Side-chain preferences of an antibody Fv directed at an HPr family phosphocarrier protein

The target is an HPr family phosphocarrier protein from Eubacteriales: MKQLEFTIVDPLGIHARPAGQLCKAVGTMGSAVKLAAGEKEVDARRIMSVMGLGIKGGATVRFTLEGESEEADAEKLAATLQEIGLV

The starting binder is an antibody Fv: VH: QVQLVQSGAEVKKPGASVKVSCKAFGYTFTDYDIHWVRQAPGQGLEWVGWIDPEDGDTKYAQKFQGRVTMTRDTSISTAYMELSRLRSDDTAVYYCARQQVYGRYHYMDVWGQGTMVTVSS VL: DIQMTQSPSSVSASVGDRVTIACRASQDVGYSLNWYQQRPGKAPQLLIYAADNLQSGVPSRFSGSGSGTDFTLTINSLQPEDFATYYCQQMEFMPFTFGGGTKLEIK

Predicted complex (target, then binder):
Amino acid sequence: MKQLEFTIVDPLGIHARPAGQLCKAVGTMGSAVKLAAGEKEVDARRIMSVMGLGIKGGATVRFTLEGESEEADAEKLAATLQEIGLV
Amino acid sequence: QVQLVQSGAEVKKPGASVKVSCKAFGYTFTDYDIHWVRQAPGQGLEWVGWIDPEDGDTKYAQKFQGRVTMTRDTSISTAYMELSRLRSDDTAVYYCARQQVYGRYHYMDVWGQGTMVTVSS
Amino acid sequence: DIQMTQSPSSVSASVGDRVTIACRASQDVGYSLNWYQQRPGKAPQLLIYAADNLQSGVPSRFSGSGSGTDFTLTINSLQPEDFATYYCQQMEFMPFTFGGGTKLEIK
Repeated sequence: MKQLEFTIVDPLGIHARPAGQLCKAVGTMGSAVKLAAGEKEVDARRIMSVMGLGIKGGATVRFTLEGESEEADAEKLAATLQEIGLV
Repeated sequence: QVQLVQSGAEVKKPGASVKVSCKAFGYTFTDYDIHWVRQAPGQGLEWVGWIDPEDGDTKYAQKFQGRVTMTRDTSISTAYMELSRLRSDDTAVYYCARQQVYGRYHYMDVWGQGTMVTVSS
Repeated sequence: DIQMTQSPSSVSASVGDRVTIACRASQDVGYSLNWYQQRPGKAPQLLIYAADNLQSGVPSRFSGSGSGTDFTLTINSLQPEDFATYYCQQMEFMPFTFGGGTKLEIK
């Protein structure tokens, strides 16, 4: 199990555009990936669930990766978040 | 033929609850999210909330939070919306709609026929 | 919440006319803007998704354009069946919001 924390720098938070890019990237990973904001945790492959978290700019969020490729997927996830401008 | 068929019209008194059903035909029910949208007589469209039929996850518009519950029964390909503590301004046609995806864009491609809910004393 | 403002609220037109309906979002929604047609007493039907993509089965006299905050639905050469109410909807930010509608009436 691998956990990563990020602060969201997009002032509009995780809306449909960045959520779609994130979910597409997560869909290519072998790991199970969860995204949490506070106490609510959702499957990061499910775009409506991700948007439903209501994550705003400045929020701290946690990703949990679990699987045989979790180390490589964690690196890919961090790179993806920077590329799409969420962090 | 992709189709959503809703339950029939309901007449309720203030304070009661109503549960509207939405049965899916012609596609794999758990593959597509369901939205609920209402329309008061002579008024526009208002988003009520959404349900993922695969895992039952939901999100509701803030004004309905605490009064609406969306559920589904995957064995009969049916989504439900229950609205409690009804008041006269809940009188509306309630629609279910299937979410479709094109890339990262979402839209409601198939709508149920609507269910009229009338709340009167 | 994102406010969607449609104009005009109603329009009277004749068969064969060109009609343009505007939709403005209170903040940038990219291309995440859909158009629906609602005939009296019927459920809404999808016309256009993602600003300018025509839904299957919708006549080519319908077109959409715009991005960001300003969007347009255009109907070329109006037909009798086009007299209905038209709604825009953004799906970029939850809660997903609709414009107030534009009623297209026969002149």

Binder residues are marked heavy or light, and unmarked residues belong to the target. Numbering is sequential along each chain rather than by an antibody convention.

The site spans two helical stretches. One carries A16, R17, G20 and K24, with L12 and H15 in the preceding loop. The other carries I47, M48, S49, M51 and G52, preceded by R45 and R46 in a loop and K40 on a strand. All structures and binding outcomes described here come from computation, and none has been measured. Each variant is compared with the baseline, the best design up to that point.

1. Swapping E to F at light position 92 brings a predicted decline in binding. In the baseline, this CDR-L3 glutamate hydrogen-bonds to H15 and the R17 backbone, pairs its own backbone with that of A16, and rests against A16 and R17. The variant cannot be placed reliably, but a plausible cost is that phenylalanine lacks the carboxylate suited to this polar patch. The swap is dropped.

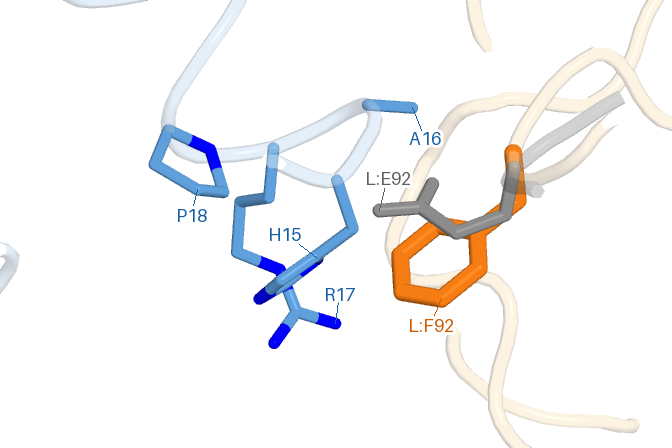
E to F at light position 92, with the old side chain in gray, the new one in orange and target residues H15, A16, R17 and P18 in blue. The close-ups each come from a single predicted structure, whose polar contacts are dashed; only those that persist from model to model count as bonds in the text.

2. The variant with D to Y at heavy position 33 and G to Y at light position 30 is predicted to stabilize binding greatly. In CDR-H1, heavy D33 only grazes M48, whereas heavy Y33 lies against R46 and M48 and hydrogen-bonds to S49 and the backbone from R46 through S49. In CDR-L1, light G30 hardly reaches R17, while light Y30 covers H15 and R17. Nearby, heavy T30 and heavy V101 gain contact with R46, and heavy D52 replaces heavy D57 as a partner of S49. Both rings seem to fill vacant space, although their contributions cannot be separated. This variant becomes the baseline.

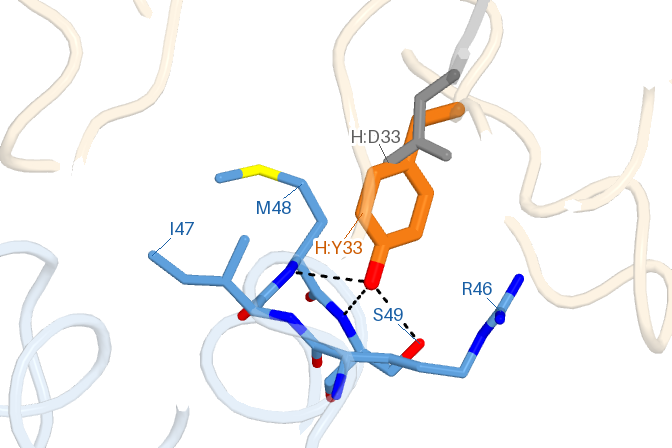
D to Y at heavy position 33, beside target residues R46, I47, M48 and S49.

3. With D to W at heavy position 52 and Y to W at heavy position 102 in place, predicted binding falls sharply. Heavy D52, in CDR-H2, forms a salt bridge with R46 and a hydrogen bond to S49; tryptophan merely leans on R46. Heavy W102, in CDR-H3, keeps the contact with R45 and adds R46, but heavy T30 and heavy Y33 lose their hold on R46. The added bulk may disrupt the polar network around this arginine. Neither swap is kept.

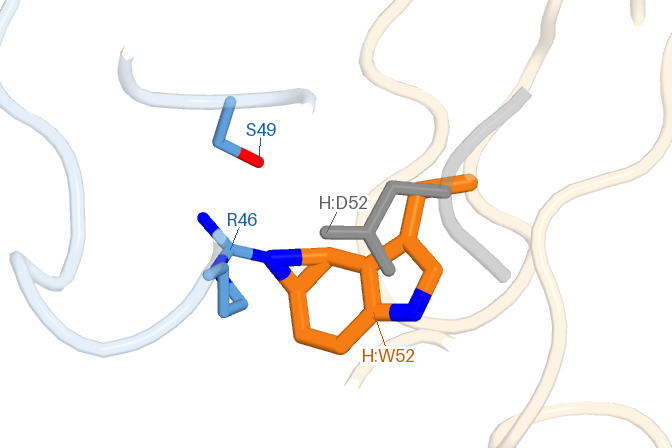
D to W at heavy position 52, beside target residues R46 and S49.

4. F to Y at light position 96, applied to the baseline, yields a much looser predicted binder. The CDR-L3 phenylalanine sits against M48 and M51. No dependable structure emerges for the variant, so it is only an inference that the added hydroxyl is poorly accommodated between these nonpolar methionines. Light F96 stays.

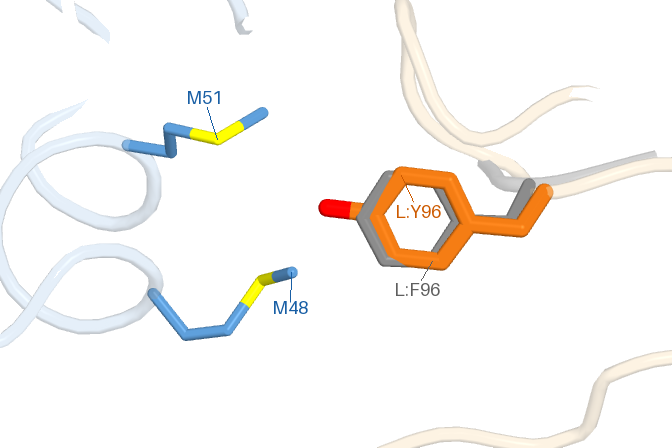
F to Y at light position 96, beside target residues M48 and M51.

5. The computed verdict on E to R at light position 92 with F to W at light position 93 is greatly worsened binding. In the baseline, light E92 engages H15, A16 and R17, and light F93 lies on L12 and H15. The new contacts are uncertain. Arginine would bring positive charge toward R17 and tryptophan would need more room, so either could be responsible. Both are discarded.

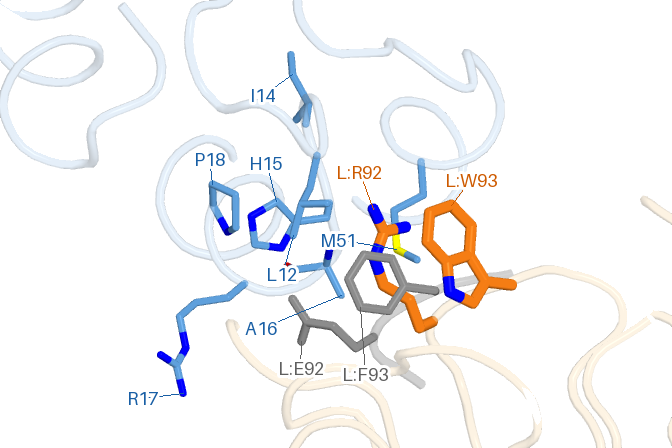
E to R at light position 92 and F to W at light position 93, with target residues including L12, H15, A16 and R17.

6. Introducing W to Y at heavy position 50 gives a decline in modelled binding. Both CDR-H2 rings contact M48, and tyrosine adds a hydrogen bond to its backbone. However, heavy Y33 loses its bonds to S49 and the R46 backbone, and heavy T30 loses its bond to R46. The local gain apparently fails to repay the disturbance to its neighbours, and heavy W50 is retained.

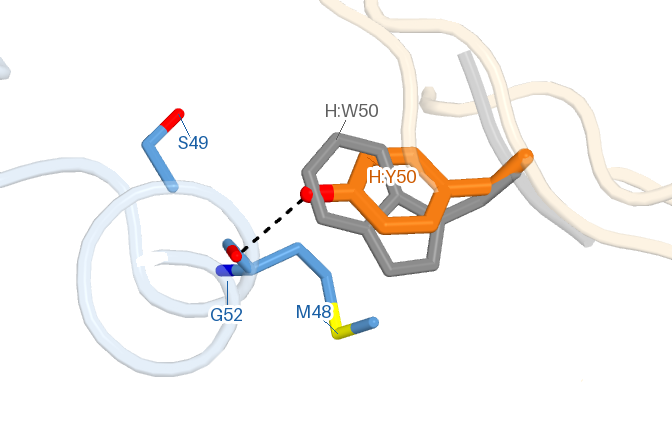
W to Y at heavy position 50, beside target residues M48, S49 and G52.

7. The swap of D to S at heavy position 52 is computed to destabilize binding. Serine scarcely reaches R46, giving up the salt bridge and the hydrogen bond to S49, and the heavy T30 backbone also releases R46. Since even a small polar replacement falls short, the charge and reach of aspartate probably matter. The baseline is unchanged.

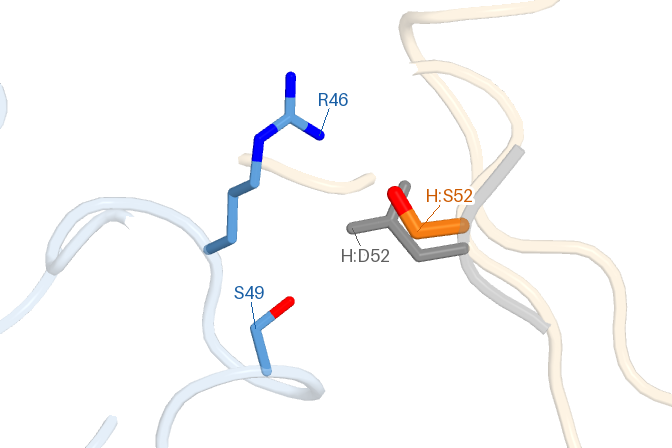
D to S at heavy position 52, beside target residues R46 and S49.

8. With Q to W at heavy position 99 and R to L at heavy position 104, expected binding drops steeply. Within CDR-H3, heavy W99 extends the glutamine's contact with M48 to M51, and heavy L104 touches G20 while removing a positive charge near K24. Both changes look reasonable locally, and other packing is gained, yet heavy Y33 loses its contacts with R46 and its bond to the I47 backbone. That loss may outweigh the gains. The pair is set aside.

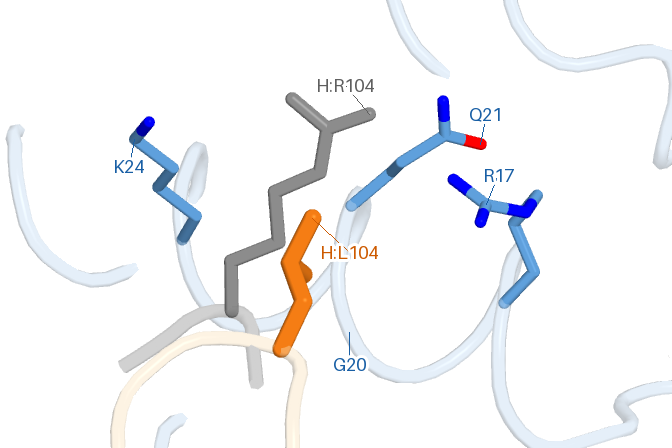
R to L at heavy position 104, beside target residues R17, G20, Q21 and K24.

9. D to H at heavy position 52 and Y to A at heavy position 102 together yield a far weaker predicted binder. The swaps remove the carboxylate that pairs with R46 and S49 and the ring that rests on R45. The variant's placement is too uncertain for new contacts to explain the result, though it agrees with the other replacements of heavy D52. Neither swap is carried forward.

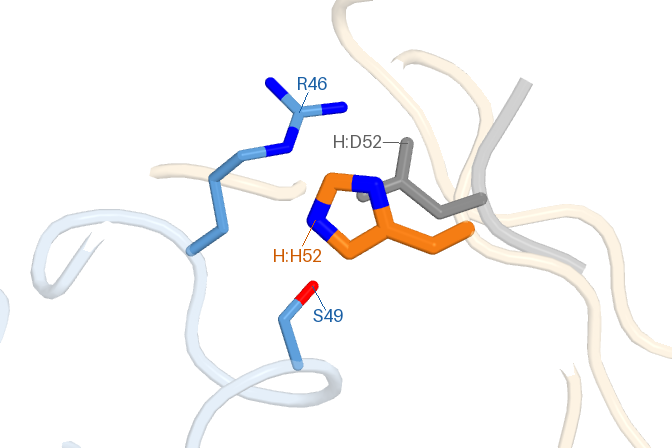
D to H at heavy position 52, with the variant laid onto the baseline's pose beside target residues R46 and S49.

10. For Y to M at heavy position 33, the prediction is much worse binding. Methionine still contacts M48 but provides neither the packing against R46 nor the hydrogen bonds along R46 to S49. This single swap suggests that hydrophobic contact alone is insufficient here, and that the site suits a ring bearing a hydroxyl. Heavy Y33 remains.

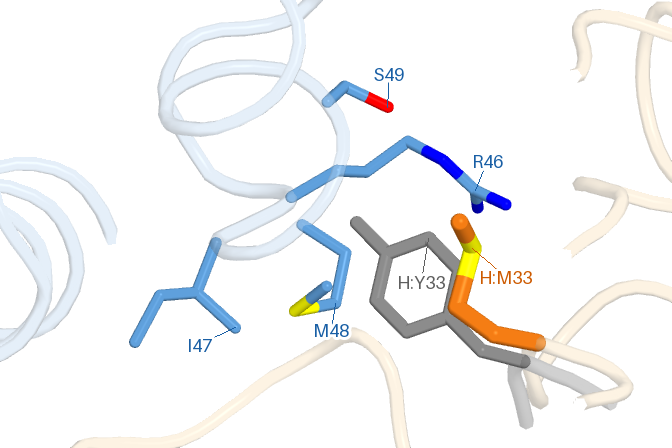
Y to M at heavy position 33, beside target residues R46, I47, M48 and S49.

11. Introducing F to G at light position 93 produces a large decline in predicted binding. The phenylalanine covers L12 and H15, whereas glycine makes no lasting contact. Adjacent light E92 also loses a hydrogen bond to the A16 backbone and its packing against R17, so the ring may both bury surface and steady the loop. The swap is rejected.

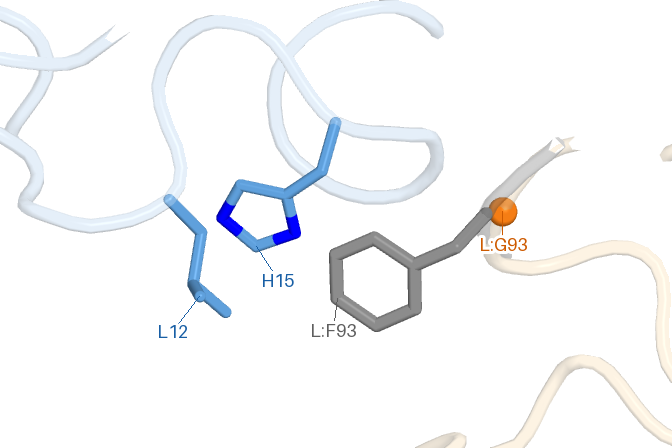
F to G at light position 93, beside target residues L12 and H15.

12. The variant combining Y to D at heavy position 33 with H to Q at heavy position 106 is modelled as strongly destabilizing for binding. Heavy D33 forms a salt bridge with R46 and touches M48, but lacks the tyrosine's bonds to the target backbone. In CDR-H3, heavy H106 sits against A16, I47 and M48, which glutamine only brushes. Heavy V101 also loses its contacts with R46 and I47. Both swaps plausibly loosen the hold on this helix, and neither is kept.

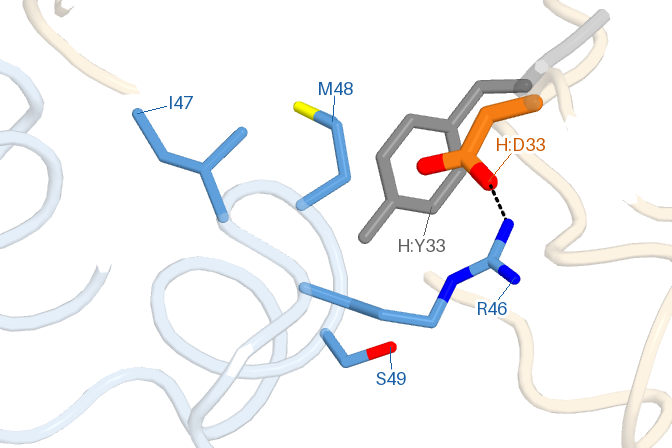
Y to D at heavy position 33, beside target residues R46, I47, M48 and S49.

13. With R to A at heavy position 104 and S to P at light position 32 in place, computed binding falls. Alanine removes the like charge near K24 but makes no stable contact of its own. In CDR-L1, proline, like serine, only skims A16. Light Y30 gains contact with L12, while heavy H106 loses M48. Any relief of repulsion seems to be outweighed, although the contacts do not show which swap is costly. The baseline stands.

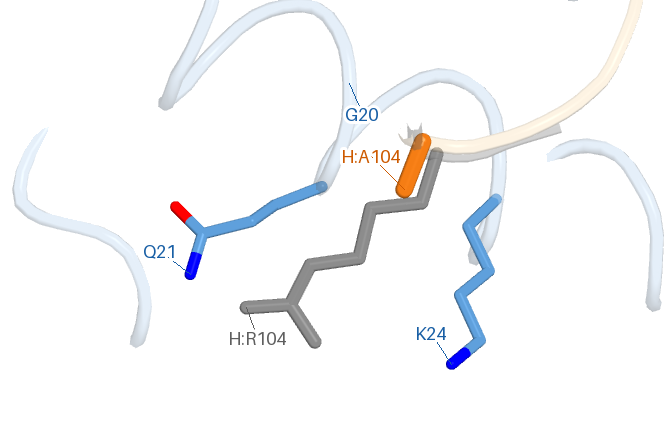
R to A at heavy position 104, beside target residues G20, Q21 and K24.

14. Q to E at heavy position 100 and R to E at heavy position 104, applied together, yield a tighter predicted binder. Heavy E104 lies against G20 and K24 and forms a salt bridge with the lysine, turning a repulsion into an attraction. Heavy Y102 also gains a hydrogen bond to R46. Heavy position 100, also in CDR-H3, has no persistent target contact before or after, so the charge reversal is the likelier cause, though it is not tested alone. Both swaps enter the baseline.

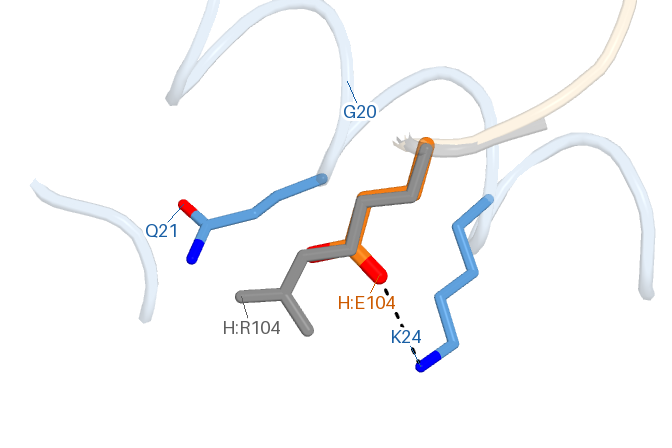
R to E at heavy position 104, beside target residues G20, Q21 and K24.

15. The modelled verdict on Y to D at heavy position 33 with Y to K at light position 31 is worsened binding. Aspartate again trades the tyrosine's hydrogen bonds for a salt bridge with R46. In CDR-L1, light Y31 rests on R17, whereas lysine finds no steady partner and may be repelled by that arginine. New contacts from heavy H35 and light M94 to M48 apparently do not compensate. Both tyrosines are retained.

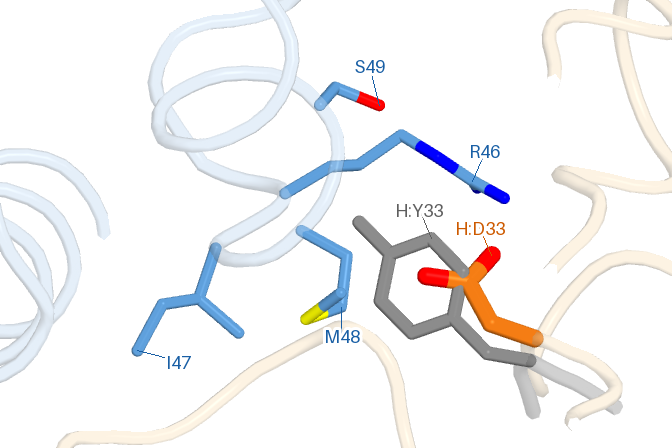
Y to D at heavy position 33, shown with target residues R46 through S49.

16. Introducing Y to H at heavy position 33 and F to M at light position 96 leads to a steep decline in expected binding. Histidine preserves packing against R46 and M48 but hydrogen-bonds only to the M48 backbone. Light M96 reaches M48 but, unlike phenylalanine, misses M51, and several heavy CDR-H3 contacts also lapse. Each replacement appears to do only part of the original residue's job, and both are dropped.

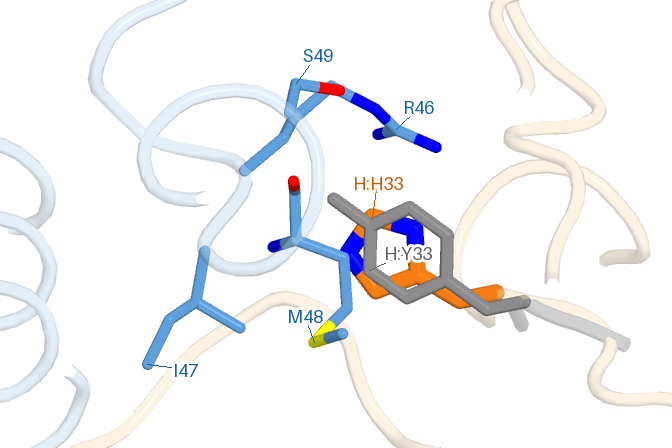
Y to H at heavy position 33, beside target residues R46, I47, M48 and S49.

17. The swap of H to L at heavy position 106 is predicted to stabilize binding. Leucine keeps the histidine's contacts with A16, I47 and M48 and adds M51. These partners are all nonpolar, so an aliphatic side chain probably suits them better than polar histidine or the glutamine of variant 12. The swap joins the baseline.

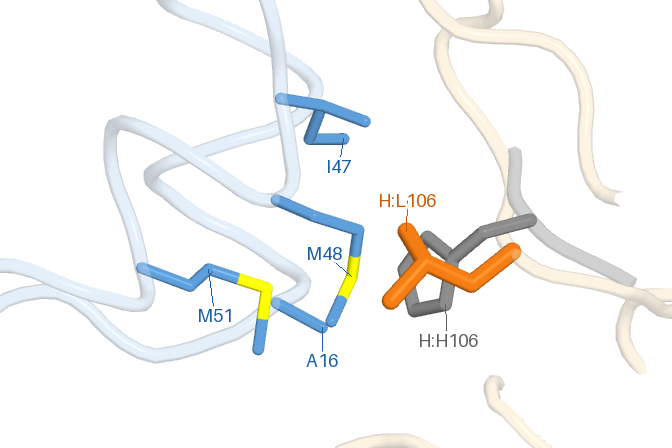
H to L at heavy position 106, beside target residues A16, I47, M48 and M51.

Variant 17 ranks best overall: VH: QVQLVQSGAEVKKPGASVKVSCKAFGYTFTDYYIHWVRQAPGQGLEWVGWIDPEDGDTKYAQKFQGRVTMTRDTSISTAYMELSRLRSDDTAVYYCARQEVYGEYLYMDVWGQGTMVTVSS VL: DIQMTQSPSSVSASVGDRVTIACRASQDVYYSLNWYQQRPGKAPQLLIYAADNLQSGVPSRFSGSGSGTDFTLTINSLQPEDFATYYCQQMEFMPFTFGGGTKLEIK

It differs from the start by heavy Y33, heavy E100, heavy E104, heavy L106 and light Y30. Its predicted binding is far better than that of the starting design, and its interface is modelled with confidence.

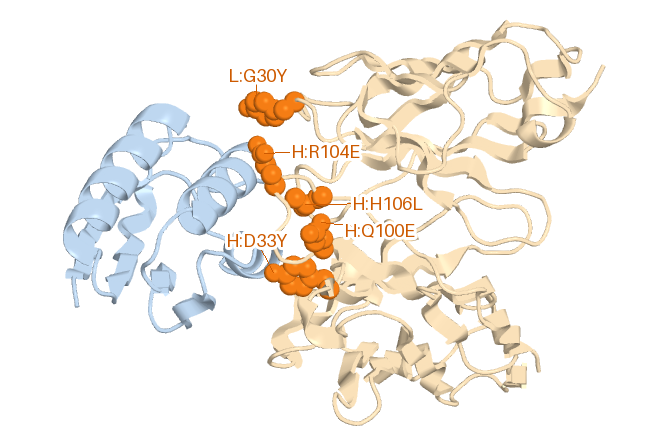
The whole final complex, with the target in pale blue, the binder in pale orange and side chains that differ from the start as orange spheres.

The predictions favor a binder that covers the nonpolar patch around I47, M48 and M51 and meets the surrounding basic residues with acids. Tyrosine at heavy position 33 is central, combining packing with hydrogen bonds along the backbone from R46 to S49. The patch itself is best served by tryptophan at heavy position 50, leucine at heavy position 106 and phenylalanine at light position 96. Around it, the favored design pairs heavy D52 with R46, heavy E104 with K24, and light E92 with H15 and the backbone of A16 and R17. Aromatic rings complete the interface, with light F93 on L12 and H15, and light Y30 and light Y31 on R17, although the evidence for these two tyrosines and for heavy E104 comes only from paired swaps.

The predictions disfavor removing the carboxylates at heavy position 52 and light position 92, stripping the ring from light position 93, and adding a hydroxyl at light position 96. More tentatively, they argue against positive charge near R17 or K24 and against extra bulk that disturbs heavy Y33. Variants that gain a contact while breaking that tyrosine's hydrogen bonds are consistently predicted to bind less well.